# Mutating a minibinder against a Shewanella LysR-family regulator

The starting design was a 65-residue minibinder, modelled against a LysR-family transcriptional regulator from Shewanella. The target sequence may represent only one domain of that protein.

Target: MNHSDLKIIQRCDLNLLLSLAVLIEEQSVSKSAERLDISQPAMSQNLKKLRNLFDEALFIKHGQGIKATEKALALLPNLLEWLEMSSRLILQKTFDPKEVYGVIRIAFVDSKTSEIVPRILEMVMEAAPNVELEFLHQPKDMFAMLESGEIDLCAGGKVSPPANIYGRNITREKYCIVSSLEHPINQLVNPSLEEIFSFDTAEYSSSSAAETQVNQLVQTHNLTRKISFSSSSMLVLRNGLLAGKHIAFLSDTIVHNTEWKNKLAFIHHEDMPTIESALYWHARVHKDPLIQWFKDYCLSLTDSIRLNPNPSS

Starting design: MKIYAALAIGKKGKKIIEIPVDLDNLDDDLDWSPGNPEDYLEQVVKKYFAKKGLKYYLLDYEEIA

Structure prediction before any mutation:
């Protein structure tokens, strides 16, 4: 707040500006006084003070009432804006998730389901019992769906988002080679990229960022690979891998899933990509207390998983 | 890489800090939108003063390098 603005405000009884707005709208001293629950002599005194403050007539006689001058009418848009801002300051409410009704729509790839969904449900049912959760698969057009409100939050690969999208980094995940326990790749000691890419590949098509980087690795080394099985469903992919005919390139966080831990083999390779993920939302919900409260929980949850990825499963 | 002079104010008065900002390597703990870089800079200032146990409001900033 600068010194000149303070001096200007100190010269003014701000309640006079309330009287000015009402006088312009009502064009009647008596109706304006009634509307503000003050005496007609008090309103007439306020009108005199307003004339002195602005060094203008502001109103002229018109029949049994008054008519605002063009100069007074020109003030009204700013007076109404000032009133709205002032009332917001006075009526400011605290957020309580227990009292809120609404729907939160969050999208992500299903590889995170077993760790994320139970924790989110447990927290929301306790902390925000009147809120409905909708879990969605990550869409190809996620930024358009965030803008339209078909989803509120989306986890996806780290990219430069559009101007009206906010993002927050959540994880950095190293990828590994996954196969059945009996797959021939498990007979190899420290397999080369040439050996790895000689095997039939099962593609997890929901993880397009990782598959793109694996393709770049193949091209950089002048190799080829065969994708003979593809699914956007982690359940289909896992069960397909158990047939022992394919390898897949998946995040090493999968090793923490109890359904995978003892049924599949995991091979780490230094050249496998690291994929960064972010949580995204649109500017339309950036000041929405419910969405921001839930977003903060999701961020704290991903931090907890990263620090202790398998706390006693 | 850009350097900003950020003017912040809190209960203990005004403070100016110089903030190096690399928009190609954002702070992983902060929210970012390309359409609102001012919000990111406010978060950087808040994070800096939170480490000092102080609450400040960003009043203004200016790119100085």
């Amino acid at each position: 707040m600068n010194h000149s603005d303070l001096k200007i405000i100190q010269r003014c009884d701000l309640n006079l500006l309330l009287s000015l707005a009402v006088l312009i709208e009502e064009q009647s001293v008596s109706k304006s006084a009634e509307r503000l629950d003050i005496s007609q002599p008090a309103m007439s005194q306020n009108l005199k003070k307003l004339r002195n403050l602005f060094d203008e007539a502001l109103f002229i006689k018109h029949g049994q009432g008054i008519k605002a001058t063009e100069k007074a009418l020109a003030l009204l848009p700013n007076l109404l804006e000032w009133l709205e801002m002032s009332s917001r300051l006075i009526l400011q409410k605290t957020f309580d998730p227990k009292e809120v009704y609404g729907v939160i729509r969050i999208a992500f790839v299903d590889s995170k389901t077993s760790e994320i969904v139970p924790r989110i449900l447990e927290m929301v049912m306790e902390a925000a019992p009147n809120v409905e959760l909708e879990f969605l698969h990550q869409p190809k057009d996620m930024f358009a769906m965030l803008e339209s409100g078909e989803i509120d939050l989306c986890a996806g690969g780290k990219v430069s988002p559009p101007a009206n999208i906010y993002g927050r980094n959540i994880t950095r995940e190293k990828y590994c080679i996954v196969s059945s326990l009996e797959h021939p790749i498990n007979q190899l000691v420290n397999p080369s990229l040439e050996e790895i890419f000689s095997f039939d590949t099962a593609e997890y098509s929901s993880s397009s960022a990782a598959e793109t980087q694996v393709n770049q690795l193949v091209q950089t080394h002048n190799l080829t690979r065969k994708i003979s099985f593809s699914s956007s469903s982690m359940l289909v992919l896992r069960n397909g891998l158990l047939a022992g005919k394919h390898i897949a390139f998946l995040s090493d966080t999968i090793v923490h899933n109890t359904e995978w831990k003892n049924k599949l083999a995991f091979i780490h390779h230094e050249d496998m990509p690291t994929i960064e993920s972010a949580l995204y939302w649109h500017a339309r919900v950036h000041k929405d207390p419910l969405i921001q409260w839930f977003k903060d929980y999701c961020l704290s949850l991903t931090d907890s998983i990263r620090l202790n990825p398998n706390p006693s499963s | 890489m850009k350097i900003y002079a950020a003017l912040a104010i809190g209960k203990k008065g005004k403070k100016i800090i110089e903030i190096p900002v690399d928009l190609d390597n954002l702070d992983d703990d902060l929210d970012w939108s390309p359409g609102n870089p001012e919000d990111y800079l406010e978060q950087v200032v808040k994070k800096y003063f939170a480490k000092k146990g102080l609450k400040y409001y960003l009043l203004d900033y200016e790119e100085i390098a």

The binder laid a long loop along the target strand that includes I165 to N169. Binder W32 and G35 formed backbone hydrogen bonds with target G167 and A163, and between them S33 bonded to the backbone of A163 and I165 while P34 rested against P161, P162 and A163. Binder D31 formed salt bridges with target R168 and K295, and binder N36 and D39 hydrogen-bonded to Y166 and H286, respectively.

All structures and effects on binding described here were computed, and none was measured. Each trial was compared with the parent sequence, the best design up to that point. Mutations always refer to the binder.

## Trial 1: D29E+G35A

D29E+G35A was predicted to be damaging. In the parent sequence, these loop residues used their backbones to bond with target R168 and A163. The variant could not be placed reliably, so its contacts are unknown. Glycine permits backbone angles that alanine disfavors, which may have mattered, but the mutations were not separated.

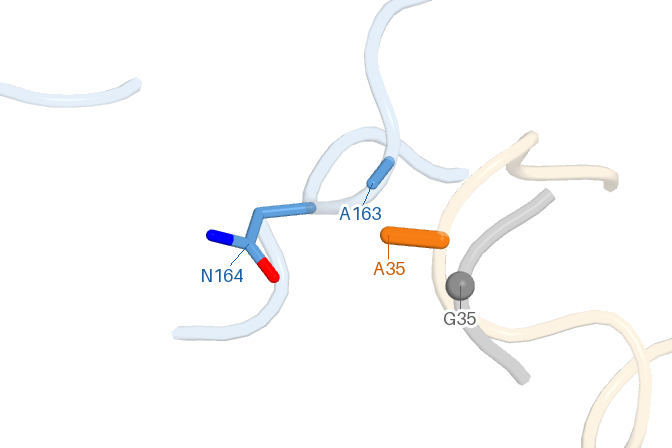
G35A near target A163 and N164, with the variant laid onto the earlier pose, the old side chain in gray, the new in orange and target residues in blue. Here and below, any dashes link polar atoms that lie close in one sampled model; the text counts only contacts that most of the models share.

## Trial 2: W32F+S33Y

The prediction for W32F+S33Y was damaging, and no dependable binding pose emerged. Binder W32 and S33 had held the target backbone at G167, A163 and I165. Tyrosine carries its hydroxyl much farther out than serine and might not fit here, although the smaller ring at 32 could also have contributed.

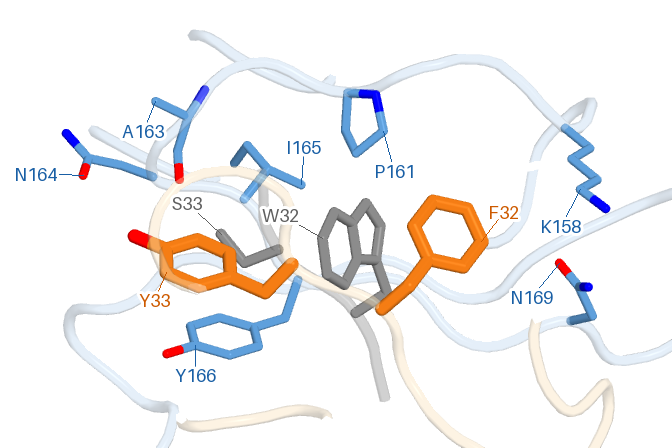
W32F+S33Y laid onto the earlier pose, near target P161, A163, I165 and Y166.

## Trial 3: L26P+D31E

L26P+D31E was predicted to be advantageous and became the parent sequence. Binder L26 had lacked a steady contact, whereas proline grazed target K158 and N169. Glutamate at 31 kept the K295 salt bridge and W281 contact, but lay against R168 instead of pairing with its charge, and approached the acidic D296.

Binder D24 gained a backbone bond to target K158 and W32 settled against R168, while the D29 bond to R168 and the D39 bond to H286 disappeared. A stiffer loop or a longer acidic side chain could each have helped.

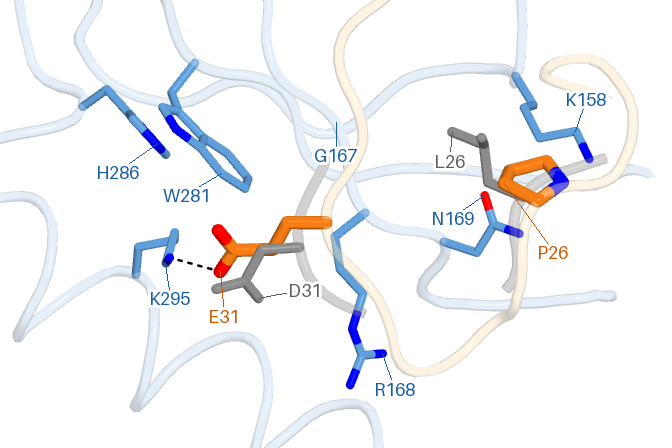
L26P+D31E near target K158, N169, R168, W281 and K295, with the old binder laid onto the new pose.

## Trial 4: K14I

K14I was predicted to be tolerated, with no clear gain, and was not retained. The strand lysine had only brushed target L73, and isoleucine made no steady contact, suggesting a peripheral position.

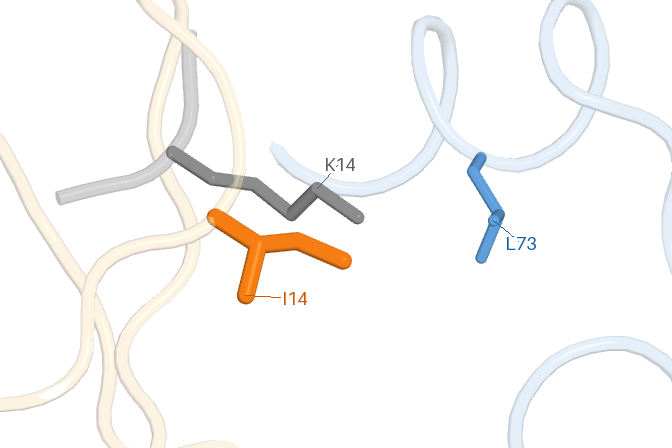
K14I beside target L73.

## Trial 5: K11M+L30A

K11M+L30A proved damaging in the prediction. Binder K11 had formed a salt bridge with target E81, whereas uncharged methionine merely skimmed A74. Position 30 stayed in faint contact with target G167 and R168. Losing the charge pair was a plausible cause, though not an isolated one.

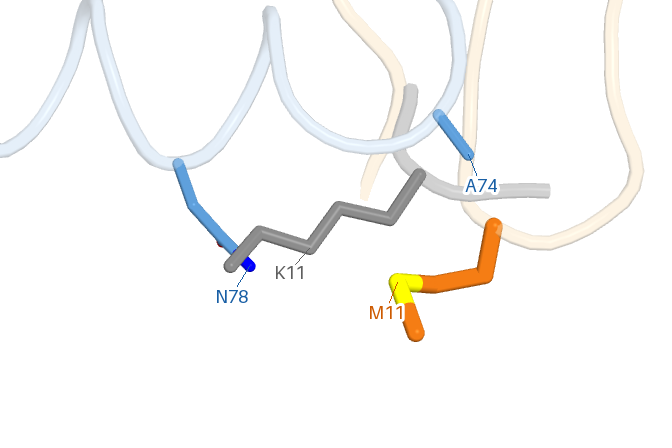
K11M near target A74 and N78, with the old binder laid onto the new pose.

## Trial 6: D28L+P34V

D28L+P34V was predicted to be severely damaging, leaving no trustworthy pose. Binder D28 had bonded to target R168 and N169 and paired with R172, while P34 had nestled against P161 and A163. The pair removed both a charge and a backbone-restraining ring, and their effects could not be separated.

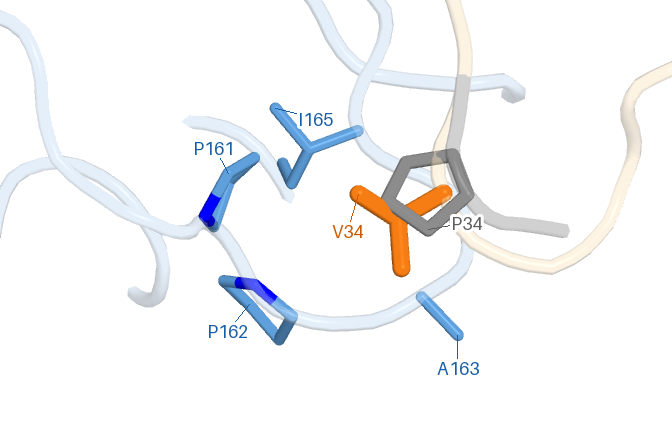
P34V near target P161, P162, A163 and I165.

## Trial 7: V44A+D60S

The prediction for V44A+D60S was advantageous, and both mutations entered the parent sequence. Neither helix position 44 nor strand position 60 touched the target steadily, before or after. Binder N36 gained close contact with target Y166, but the contacts did not explain how the mutations helped.

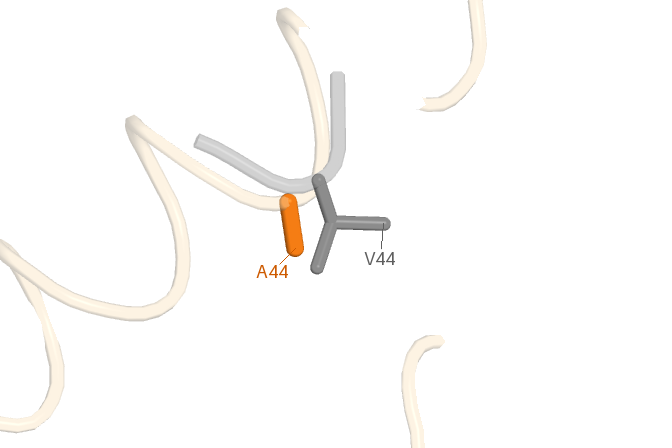
V44A, with no target residue close enough to be drawn.

## Trial 8: S33N+P34R

S33N+P34R was predicted to be damaging. Asparagine preserved serine's contacts with target A163, I165 and Y166, but arginine engaged S160 in place of proline's partners, P161 and A163. Binder G35 lost its bond to A163 and N36 let go of Y166, suggesting that the cost spread along the loop.

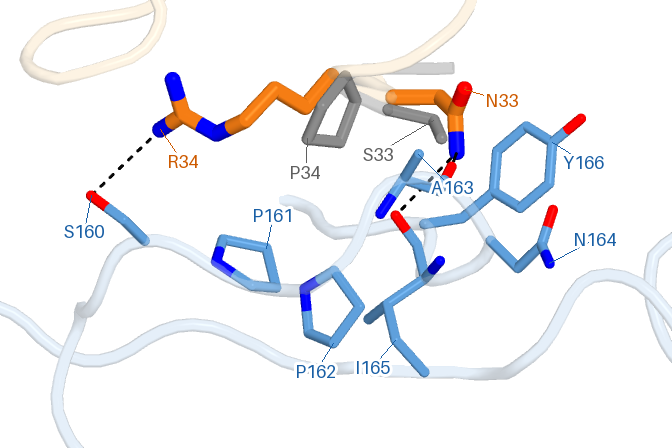
S33N+P34R near target S160, P161, A163, I165 and Y166.

## Trial 9: P34I+Y57M

Severe damage was predicted for P34I+Y57M. Isoleucine at 34 retained target P161 but lost A163. On a binder strand, Y57 had lain against the target's helical L80 and E81, whereas methionine contacted L76, P77 and L80. Binder P26 also lost a backbone bond to N169. With two patches disturbed, neither mutation could be singled out.

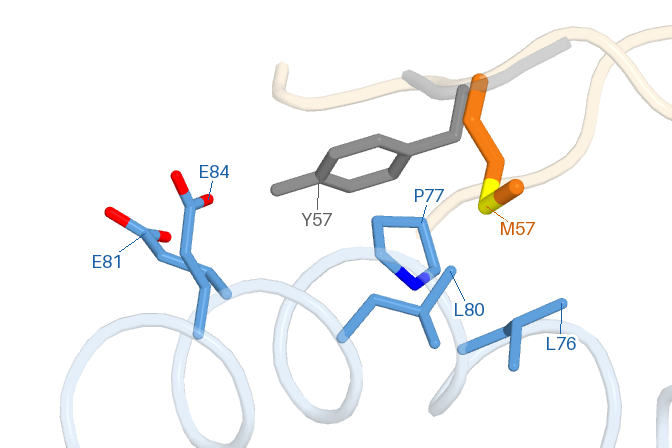
Y57M near target L76, P77, L80, E81 and E84.

## Trial 10: E31N

E31N was predicted to be tolerated, and the parent sequence stood. Asparagine gave up the salt bridge with target K295 but avoided the like charge of D296, hydrogen-bonded to R168 and stayed against W281. Binder D29 and W32 gained bonds to R168 and N169. These exchanges apparently balanced, so a negative charge at 31 seemed dispensable.

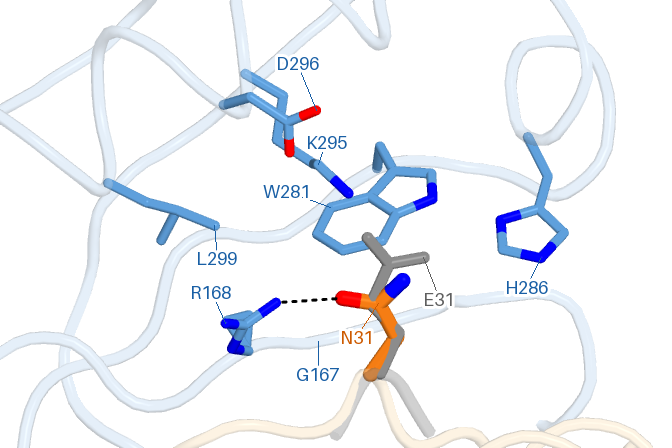
E31N among target R168, W281, K295 and D296.

## Trial 11: I9F+S33N

I9F+S33N was severely damaging according to the prediction. Phenylalanine kept isoleucine's contacts with target L76 and P77 and added L73, while asparagine again matched serine's contacts. Yet binder N36 lost its hold on target Y166, as in trial 8. The shared S33N may have displaced its neighbor, although it was never tested alone.

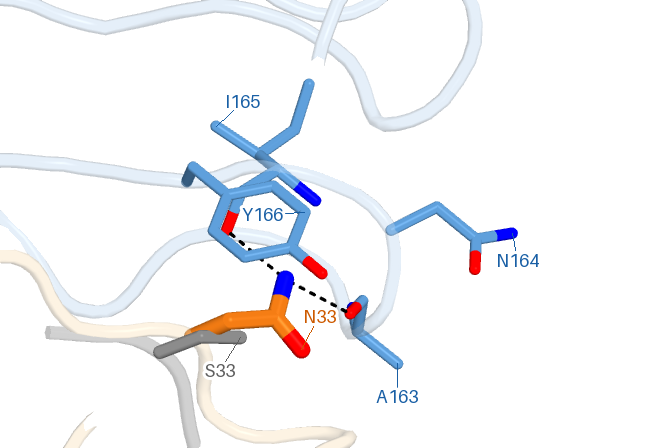
S33N beside target A163, N164, I165 and Y166.

## Trial 12: D39Y

D39Y was predicted to be strongly advantageous and joined the parent sequence. The aspartate, in the binder's first helix, had by now only glancing contact with target Y166 and H286. Tyrosine pressed against both, and its broad ring probably suited these aromatic neighbors better than a short, charged group.

Binder L23 also gained a backbone bond to target K158, and W32 reached A278, although the P26 bond to N169 and a W32 side-chain bond to G167 were lost.

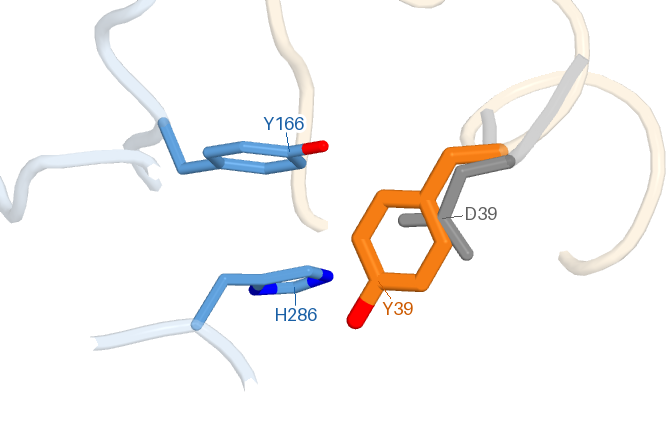
D39Y beside target Y166 and H286.

## Trial 13: D28A

The prediction classed D28A as tolerated, and it was not kept. Aspartate had bonded to target R168 and N169 and now paired with R306, while alanine made only light contact with R168 and N169. These polar interactions may have been worth little, or were offset as binder W32 met target Y166 and L59 met E25. The result cast suspicion on P34V in trial 6, though leucine at 28 could behave differently.

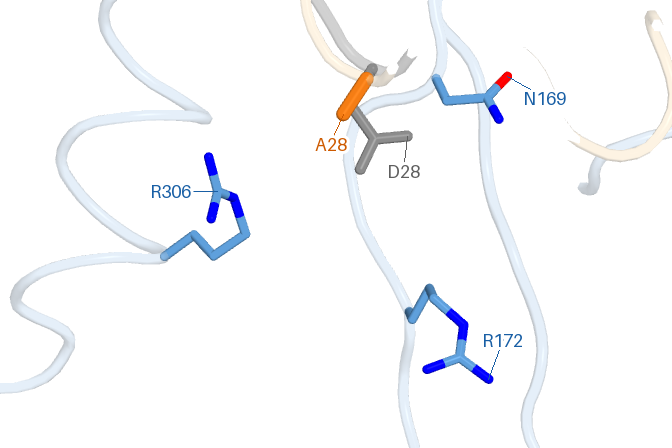
D28A near target N169, R172 and R306.

## Trial 14: P34A+Y57T

P34A+Y57T was predicted to be damaging. Alanine kept target P161 and gained a backbone bond to I165, but both it and binder S33 lost their interactions with A163. Threonine only grazed L76, P77 and L80, where tyrosine had covered L80 and E81 and bonded to the E81 backbone. Either loss of a ring could have been responsible.

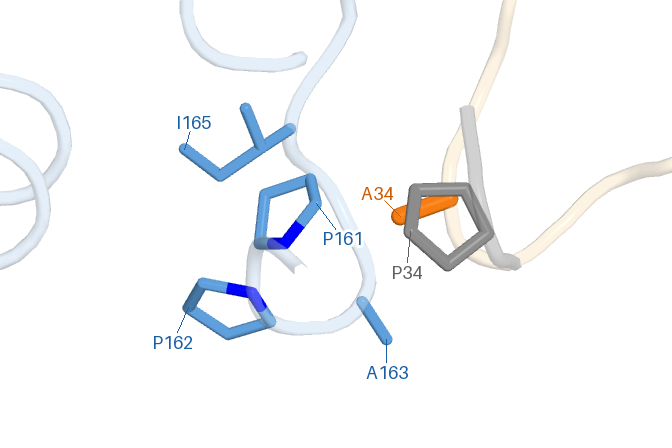
P34A near target P161, P162, A163 and I165.

## Trial 15: S33L

On its own, S33L was predicted to be damaging. Leucine lay against target N164 and Y166 but lacked a hydroxyl to bond with the backbone of A163 and I165. Binder P34 and G35 also lost their hold on A163. Together with the tyrosine and asparagine variants, this suggested that the position needed both small size and hydrogen bonding.

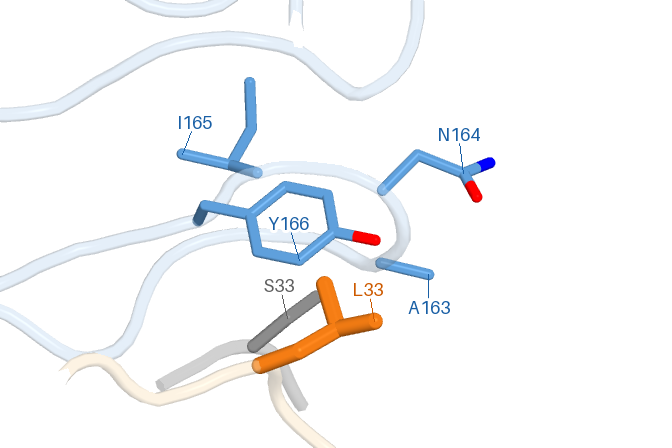
S33L beside target A163, N164, I165 and Y166.

## Trial 16: E31Q+Y39G

For E31Q+Y39G, the predicted effect was severely damaging. Glutamine stayed against target R168 and W281 and replaced the K295 salt bridge with a hydrogen bond. Glycine abandoned target Y166 and H286 and may also have weakened the binder helix. Since neutral N31 had been tolerated and Y39 strongly advantageous, Y39G was the likelier cause.

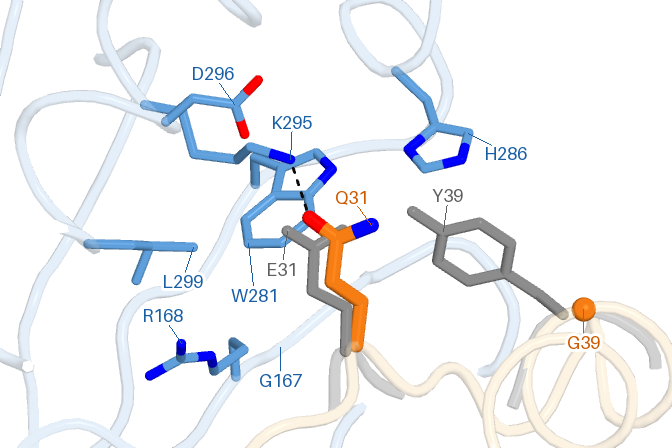
E31Q+Y39G near target R168, W281, H286, K295 and D296.

## Trial 17: G35W+N36I

G35W+N36I was predicted to be severely damaging. Tryptophan leaned on target A163 without glycine's backbone bond, and isoleucine scarcely reached Y166, to which asparagine had hydrogen-bonded. Binder S33 and P34 also came away from A163. The bulky, hydrophobic pair probably distorted a closely fitted stretch of loop.

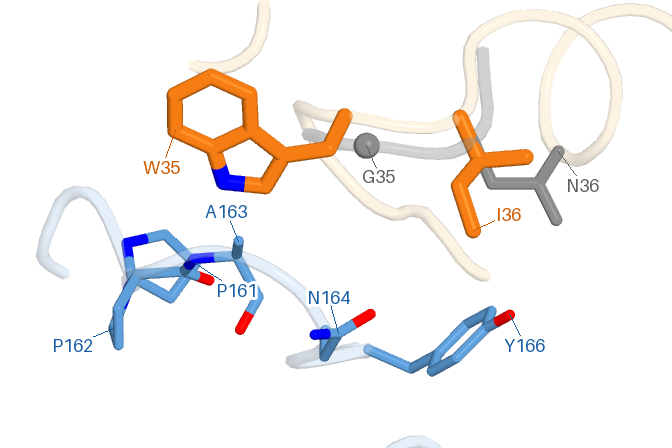
G35W+N36I near target P161, A163, N164 and Y166.

## The final design: L26P+D31E+D39Y+V44A+D60S

The best design was the one from trial 12. It was predicted to bind far better than the starting design, and its interface was modelled with confidence.

Final design: MKIYAALAIGKKGKKIIEIPVDLDNPDDDLEWSPGNPEYYLEQAVKKYFAKKGLKYYLLSYEEIA

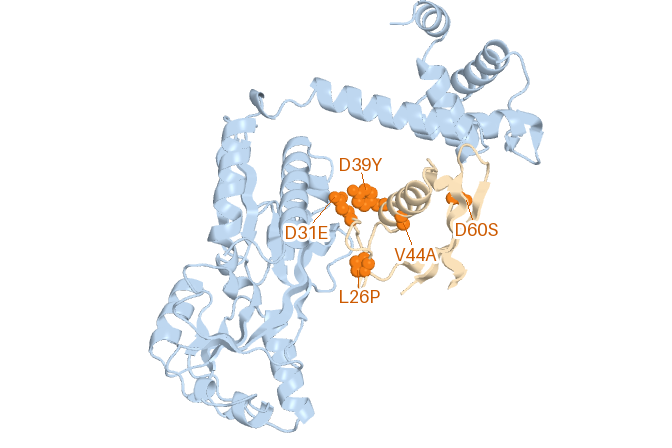
The final complex, with the target in pale blue, the binder in pale orange and side chains that differ from the start as orange spheres.

## What the predictions favor against this target

The predictions favored a binder loop fitted closely to target P161 through R168. This meant W32 bonding through its backbone to G167 and contacting P161, R168, A278 and Y280, followed by a small hydrogen-bonding S33, a ring-constrained P34, G35 at A163 and a polar N36 at Y166. Every trial that altered this stretch was predicted to be damaging, though only position 33 was changed alone. Bulky replacements at 33 to 36 appeared best avoided.

The clearest predicted gain came from an aromatic side chain at binder 39, against target Y166 and H286. A second patch placed hydrophobic I9 and aromatic Y57 on target L76, P77, L80 and E81, with binder K46 and K55 pairing with E84 and E81. Variants lacking Y57 fared poorly, but always also lacked P34.

Charge mattered less at binder 28, which tolerated alanine, and at 31, where glutamate or asparagine could sit against target R168 and W281. Overall, the predictions favored preserving the loop's shape and backbone hydrogen bonds, with aromatic contact beside it, over retaining every salt bridge.